Reading the interface of a minibinder for a BFN domain-containing protein

The starting design is a 68-residue minibinder with three helices and a short strand, set against a BFN domain-containing protein from Candidatus Tectomicrobia. All structures here are models, and every effect on binding is a prediction drawn from them rather than a measurement.

Target: MRKVKIDAVLFDQSKGAAVVTLVEEDGERILPIFIGIPEGMTIFRELNRTASPRPLLHDLIQTILQGLHTRLEKVIVDAMSDTTFYARLYLRQHEALVVADARPSDAVALAIKFQAPIYVSEEVLEAAGRRADHAVPEETASRPPRPRREETSEEDIHSWLENLRPEDFADPQ

Starting design: SARQYRIAYIIKFLLSGPDIYVHADVEFLKDILKALKRLLKENSENKKLKKMLEEAIKIVEKEIKERE

This is the structural model for those sequences.
């Protein structure tokens, strides 16, 4: 199990998709989790601690768990496949432990709300994680050319962007 | 560095299309902004890429302003 935190929440409104990126505490690997816009907005709201005039579902869950003297001890994100993730909520009521299945988006939102640690299985990080120094192939003789011409197609621009490296935008140390 | 590759991932997403929004820690957003400005300086010859970078900069600047 590797402890992670939320690196970013990214929204593509035109495609109706969002991504939450989880990063290992050492910053070495990221796990992008693709979710819907409503799920992303839930996580965004929890990160910003935005007040709502009405209790949202996760606020209600918090109220119920508090009334039952139950705390969220941790969440674990795991995978069914390379692209399908699930999560487990570890709920503690005195000495009793209850494990509940949840969508990753709901588990992450509740973890923020309860200030509970988030873990990812090592198997998931190895299968679906991205190393920080990953995965531009060892430099080939023909990296896509930088888009220098006005008539360069958007396809060629995006091809260059898929190979974006830190040396393209960072000062040498 | 690992942080710079995380920045690269977010930049790729920011430049993948219109109507993009990003939320992250303020200091991380500032590093992303610096990287976008460097890319703009070095890629101003392509008008399409320049425009994409200018739009991404506006997105990140707005998010930083709302957090500060």
């Amino acid at each position: 199990m590797r402890k992670v935190k939320i690196d970013a929440v990214l929204f593509d409104q035109s495609k109706g998709a969002a991504v939450v990126t989880l990063v290992e505490e050492d910053g070495e690997r990221i796990l992008p989790i693709f979710i819907g816009i409503p799920e992303g907005m839930t996580i965004f709201r929890e990160l910003n601690r935005t007040a709502s005039p009405r209790p949202l579902l996760h606020d209600l869950i918090q109220t119920i768990l508090q009334g039952l003297h139950t705390r969220l001890e941790k969440v674990i994100v795991d995978a069914m496949s390379d692209t399908t993730f699930y999560a487990r909520l570890y709920l503690r009521q005195h000495e009793a432990l209850v494990v509940a299945d949840a969508r990753p988006s709901d588990a992450v939102a509740l973890a923020i709300k309860f200030q509970a640690p988030i873990y990812v299985s090592e198997e998931v990080l190895e299968a679906a994680g991205r190393r920080a120094d990953h995965a531009v192939p060892e430099e080939t003789a023909s990296r896509p050319p930088r888009p220098r011409r006005e008539e360069t197609s958007e396809e060629d621009i995006h091809s260059w962007l898929e190979n974006l490296r830190p040396e393209d935008f960072a000062d040498p140390q | 560095s690992a942080r710079q590759y995380r920045i690269a991932y977010i930049i790729k997403f920011l430049l993948s299309g219109p109507d993009i929004y990003v939320h992250a820690d303020v200091e991380f957003l500032k590093d992303i902004l610096k990287a976008l400005k460097r890319l703009l300086k070095e890629n101003s010859e392509n008008k399409k890429l320049k425009k994409m970078l200018e739009e991404a900069i506006k997105i990140v600047e707005k998010e930083i302003k709302e957090r500060e």

The binder's strand pairs with the target's through backbone hydrogen bonds to target V9 and F11. Its first helix lies across the target's sheet near L10 and also meets target L161, L164 and F169. The other two helices contact the target's C-terminal region, including I157, W160 and F169. Each step mutates the running best, initially this design.

1. How does the binder fare with A2S, Y9F and Y21F? Prediction: The step is severely damaging. In the first helix, A2 touches target E28 and Y9 spans target L10, T21, I30, P32 and R130; the strand's Y21 meets target F11 and F44. With a hydroxyl added and two removed, the variant has no reliable placement, so its contacts cannot explain the result.

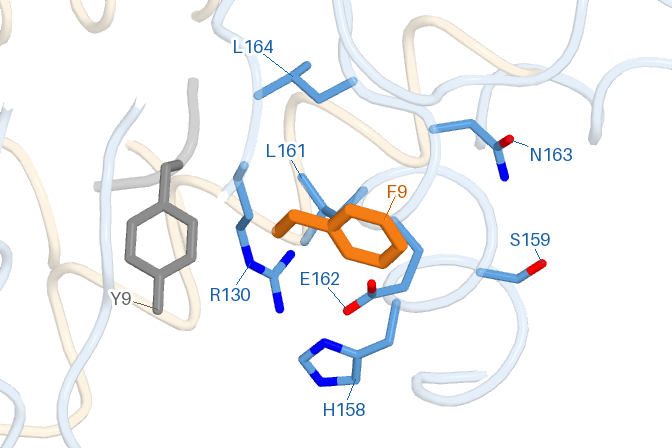
Y9F overlaid on the earlier pose near target R130, L161 and L164, with the old side chain gray, the new one orange and target residues blue. Only one of the repeated predictions is pictured each time, with dashes for its possible hydrogen bonds; the description keeps to bonds found in a majority of the models.

2. What follows from I10F, I11L and L15Y in the first helix? Prediction: Heavy damage is expected. The original side chains rest against target L10, L164 and L161, respectively. Two new rings may crowd these hydrophobic contacts, but the variant's position is too uncertain to tell.

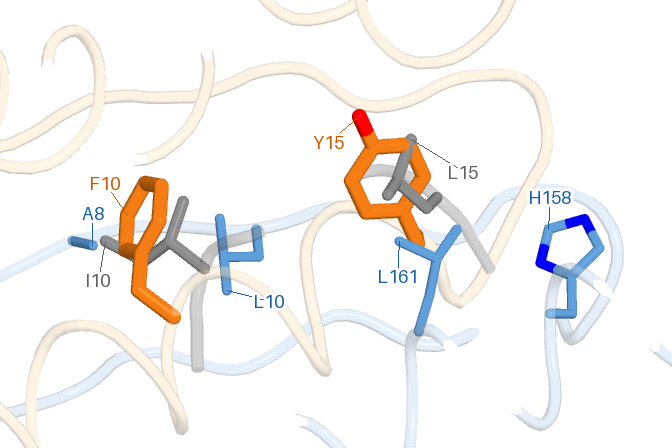
L15Y and I10F with target A8, L10, H158 and L161.

3. What do A2V, F13Y and Y21M do together? Prediction: They are strongly damaging. The pose shifts, although V2 still touches target E28. In the first helix, Y13 keeps target L10 and V19 but loses F11 and D12. M21 preserves the strand pairing but loses target F44. The added hydroxyl or the missing ring may fit these surfaces poorly.

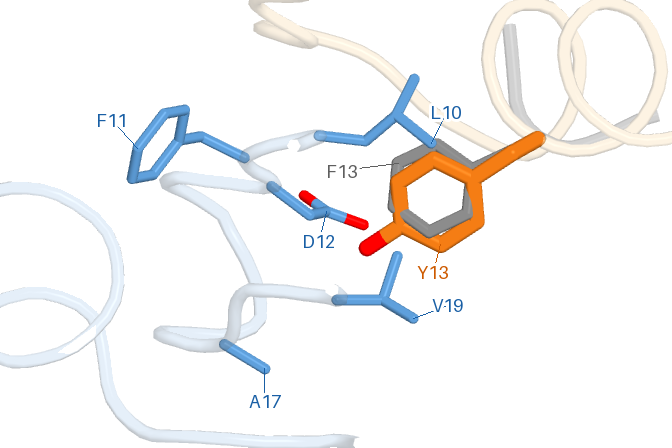
F13Y among target L10, F11, D12 and V19.

4. How do Y5F, R6Y and F13L affect the first helix's interface? Prediction: The combination is very damaging. Y5 lies against target A132 and P166, R6 forms a salt bridge with target D7, and F13 covers target L10 through D12. Tyrosine cannot replace that charge and leucine offers less surface, both possible costs, though no dependable pose emerges.

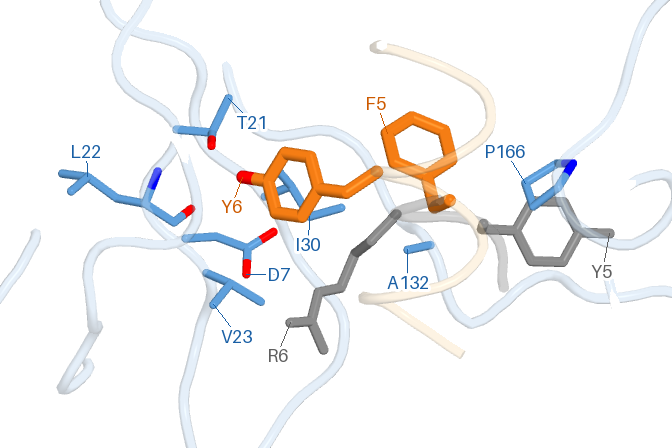
R6Y and Y5F near target D7, V23, I30, A132 and P166.

5. What happens with R6Y, S16Y and E45D? Prediction: The damage is large. Binder R6 gives up the charge that pairs with target D7. Helical S16 only grazes target D12, K15 and H158, as the loop's E45 does target R148 and E150. The lost salt bridge is a suspect, but the variant cannot be placed reliably.

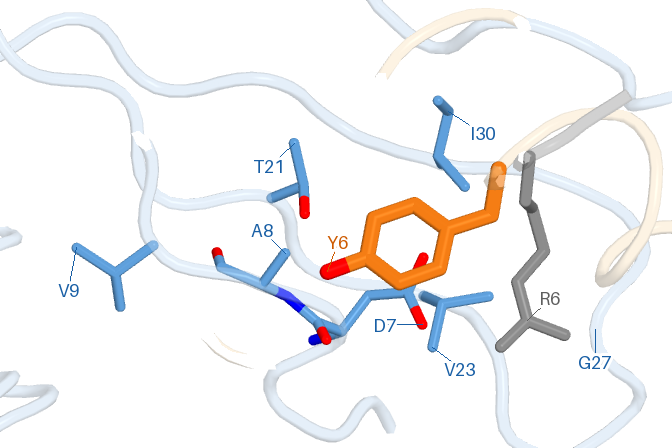
R6Y overlaid on the earlier pose beside target D7, V23 and I30.

6. What is the effect of Y9F, I20S and Y21F? Prediction: It is deeply damaging. Both tyrosines lose their hydroxyls, while the strand's I20, which leans on target D12, becomes small and polar. Serine favors strands less than isoleucine does, but without a credible pose the cause remains open.

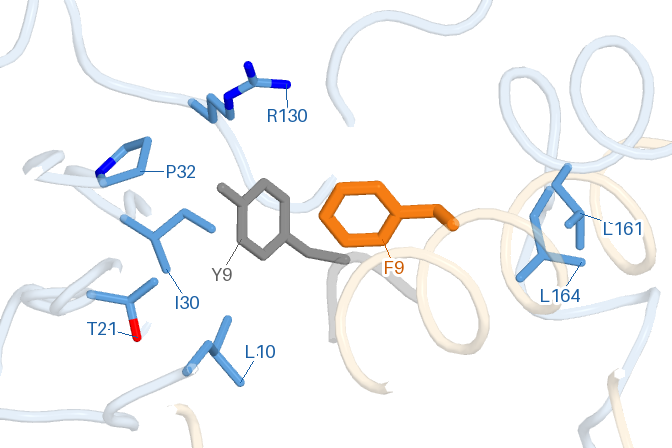
Y9F overlaid on the earlier pose near target L10, T21, I30 and P32.

7. How does the design respond to A8L, V22A and R67F? Prediction: This step is highly damaging. Binder A8, in the first helix, touches target F169; the strand's V22 contacts target L10; and R67, in the third helix, skims target N48. Shrinking V22 could leave a hydrophobic gap, though the models settle on no arrangement that would show it.

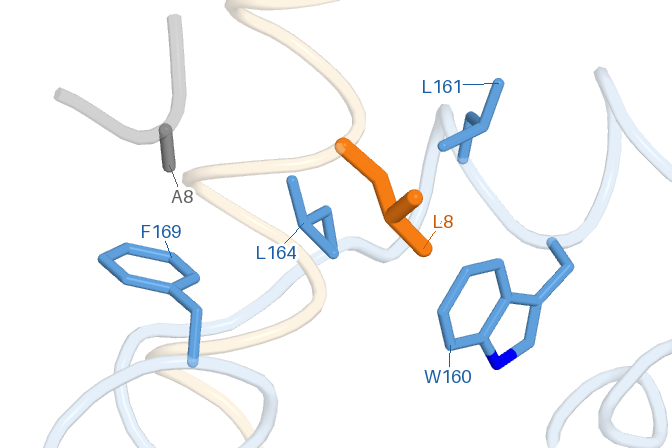
A8L overlaid on the earlier pose with target W160, L161, L164 and F169.

8. What comes of Y9L, I20V and H23V? Prediction: The step is plainly damaging. Binder L9 only brushes target I30, giving up the tyrosine's broad coverage. V20 keeps target D12, and V23 stays paired with target V9 while trading target L47 for F11. Binder K48 gains a salt bridge to target E154, but the reduced packing, especially at position 9, may outweigh it.

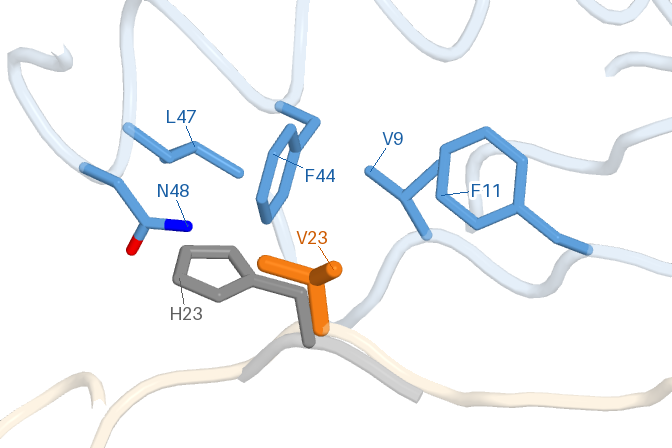
H23V beside target V9, F11, F44 and L47.

9. How do L15N, A24R and L49K change the outlook? Prediction: They are severely damaging. L15 contacts target L161, the loop's A24 sits by target A8, and L49, in the third helix, meets target P147, I157 and W160. Polar or charged groups probably suit these nonpolar neighbors badly, although the variant's pose is unresolved.

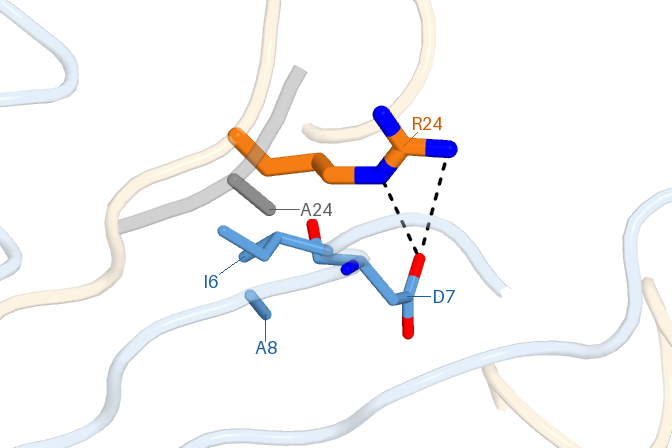
A24R near target I6, D7 and A8.

10. What results from Y21D, H23G and M52F? Prediction: Major damage is expected. Two strand rings that share target F44 are removed, and the third helix's M52, against target I157, becomes bulkier. Aspartate and glycine are poor strand formers and would cover little hydrophobic surface, but no trustworthy pose confirms this explanation.

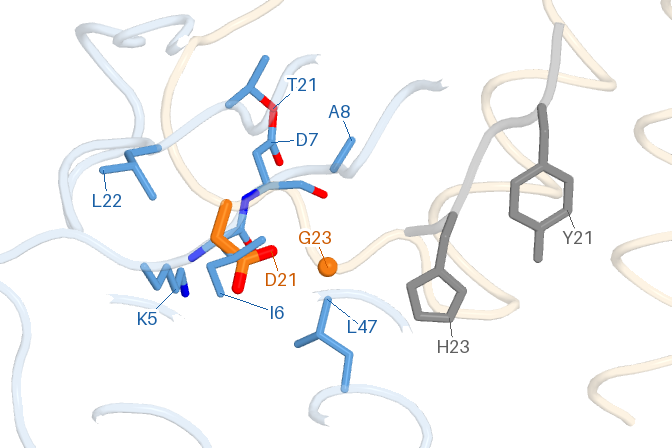
Y21D and H23G overlaid on the earlier pose near target D7, A8, T21 and L47.

11. Where do Q4G, A8M and P18E leave the design? Prediction: The step is advantageous and becomes the running best. Binder A8 touched only target F169, whereas M8 also reaches L164, R165 and P166; its long, flexible chain plausibly fills that space. G4 retains just a faint contact with target P166. In the loop, E18 makes a backbone hydrogen bond to target S14, which proline merely grazed. The gain cannot be assigned to one mutation.

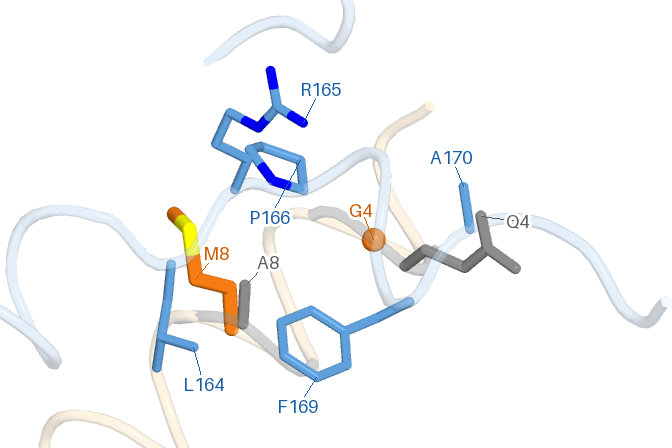
A8M and Q4G with target L164, R165, P166 and F169.

12. What do L15F, D19N and M52L bring? Prediction: They are clearly damaging. Binder F15 retains target W160 and L161, and L52 retains target I157. The loop's N19 keeps its backbone bond to target Q13 but no longer nestles against that residue. So small a change in contacts does little to explain the outcome.

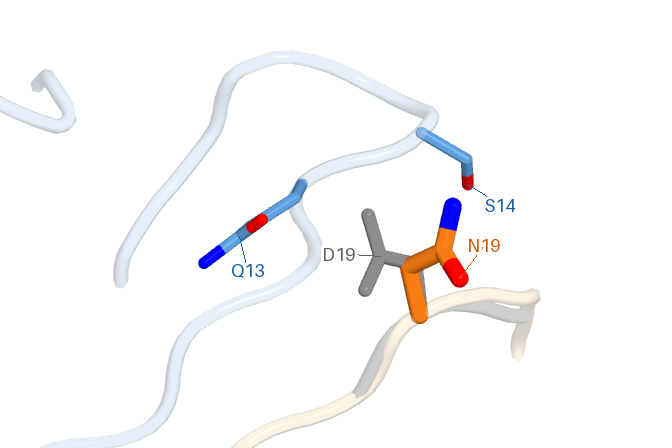
D19N beside target Q13 and S14.

13. How does the binder take R3W, G17H and L39F? Prediction: The step is strongly damaging. Binder W3 reaches target D171 and P172, and H17 presses on target D12, where their predecessors made little contact. The second helix's F39 adds target L164 to W160 and F169. Yet the pose shifts, and binder R6, I20 and N43 lose target I30, D12 and W160, respectively. The extra bulk may displace existing packing.

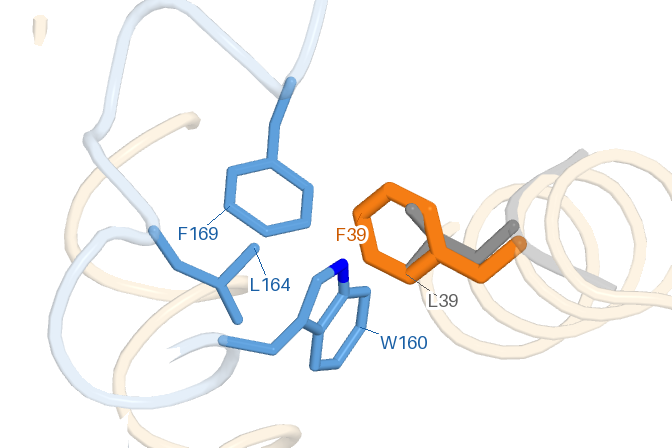
L39F among target W160, L164 and F169.

14. What is the outcome of R6A, A24R and E45K? Prediction: It is very damaging. Binder R6 loses the side chain that engages target D7 and I30, a large cation replaces A24 beside target A8, and E45, with no lasting target contact, reverses charge. The first two seem likelier causes, but the binder's placement is uncertain.

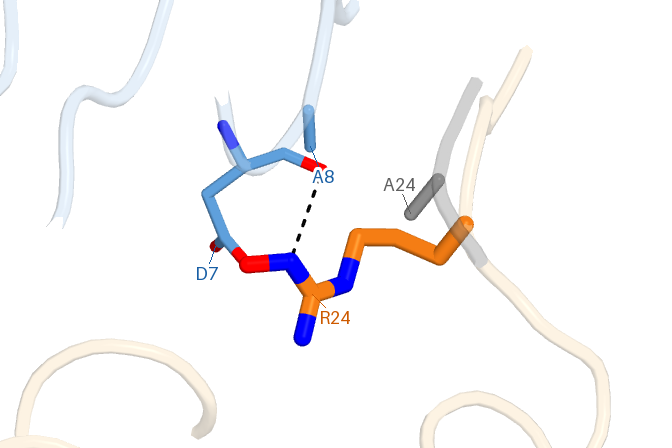
A24R next to target D7 and A8.

15. What happens under K12S, S16T and A35V? Prediction: The damage is severe. Binder K12 hydrogen-bonds to the backbone of target L161 and lies along L164, a reach serine lacks. S16 lightly touches target K15 and L161, and the second helix's A35 meets target F169. Their branched replacements could strain the helices, though no convincing pose is available to check.

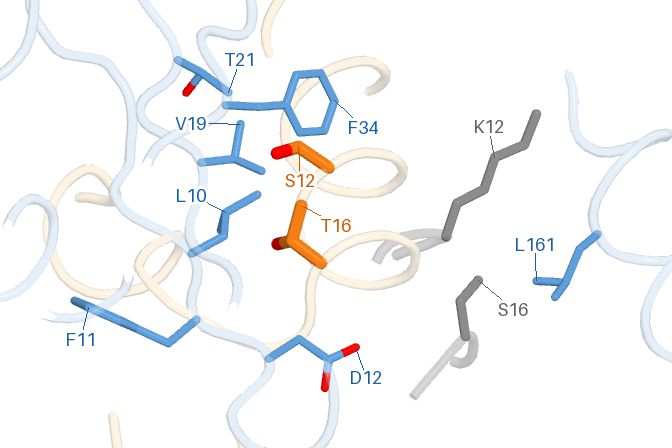
K12S and S16T overlaid on the earlier pose near target L10, D12, V19 and L161.

16. What do Y9F, Y21F and H23F do in combination? Prediction: They are advantageous and are carried forward. Binder F9 adds target V19 to L10, T21 and P32, while F21 adds target F44 to F11. F23 keeps target F44 and L47, exchanging a hydrogen bond to N48 for packing against it. Strand pairing holds, and the less polar rings plausibly suit these largely hydrophobic patches. Y9F and Y21F also appear in steps 1 and 6, so their effect seems to depend on the accompanying mutations or the background.

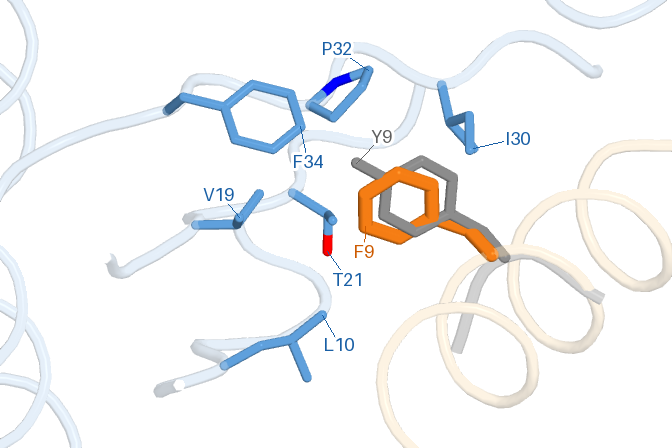
Y9F with target L10, V19, T21 and P32.

The best design overall carries Q4G, A8M, Y9F, P18E, Y21F and H23F. It is predicted to bind better than the start, with a confidently modeled interface.

Final design: SARGYRIMFIIKFLLSGEDIFVFADVEFLKDILKALKRLLKENSENKKLKKMLEEAIKIVEKEIKERE

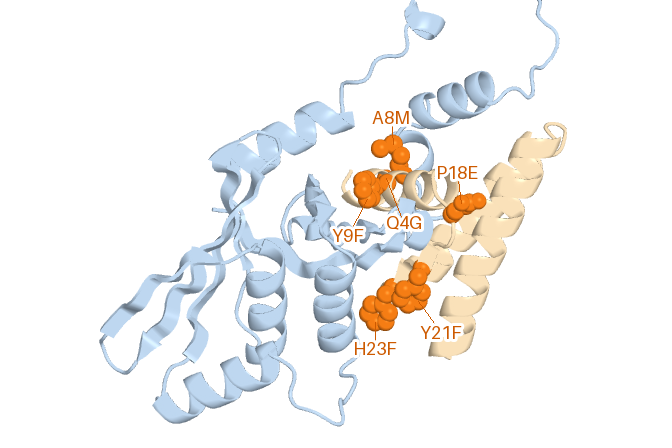
The whole final complex, with the target pale blue, the binder pale orange and side chains that differ from the start as orange spheres.

The predictions favor a binder strand paired with target V9 and F11, with phenylalanines at binder positions 21 and 23 facing the patch around target F44. In the first helix, they favor phenylalanines at 9 and 13 over target L10 and V19, methionine at 8 against target L164 through F169, arginine at 6 for target D7, and lysine at 12 for the backbone of target L161. Aliphatic side chains at binder 15, 39, 49 and 52 cover target I157, W160, L161 and F169.

Because mutations always come in groups, these preferences are inferences. The models argue against removing the charge at binder position 6, shrinking the strand's side chains or the rings at 9 and 13, placing polar or charged groups on the hydrophobic contacts, and adding bulk that shifts the pose.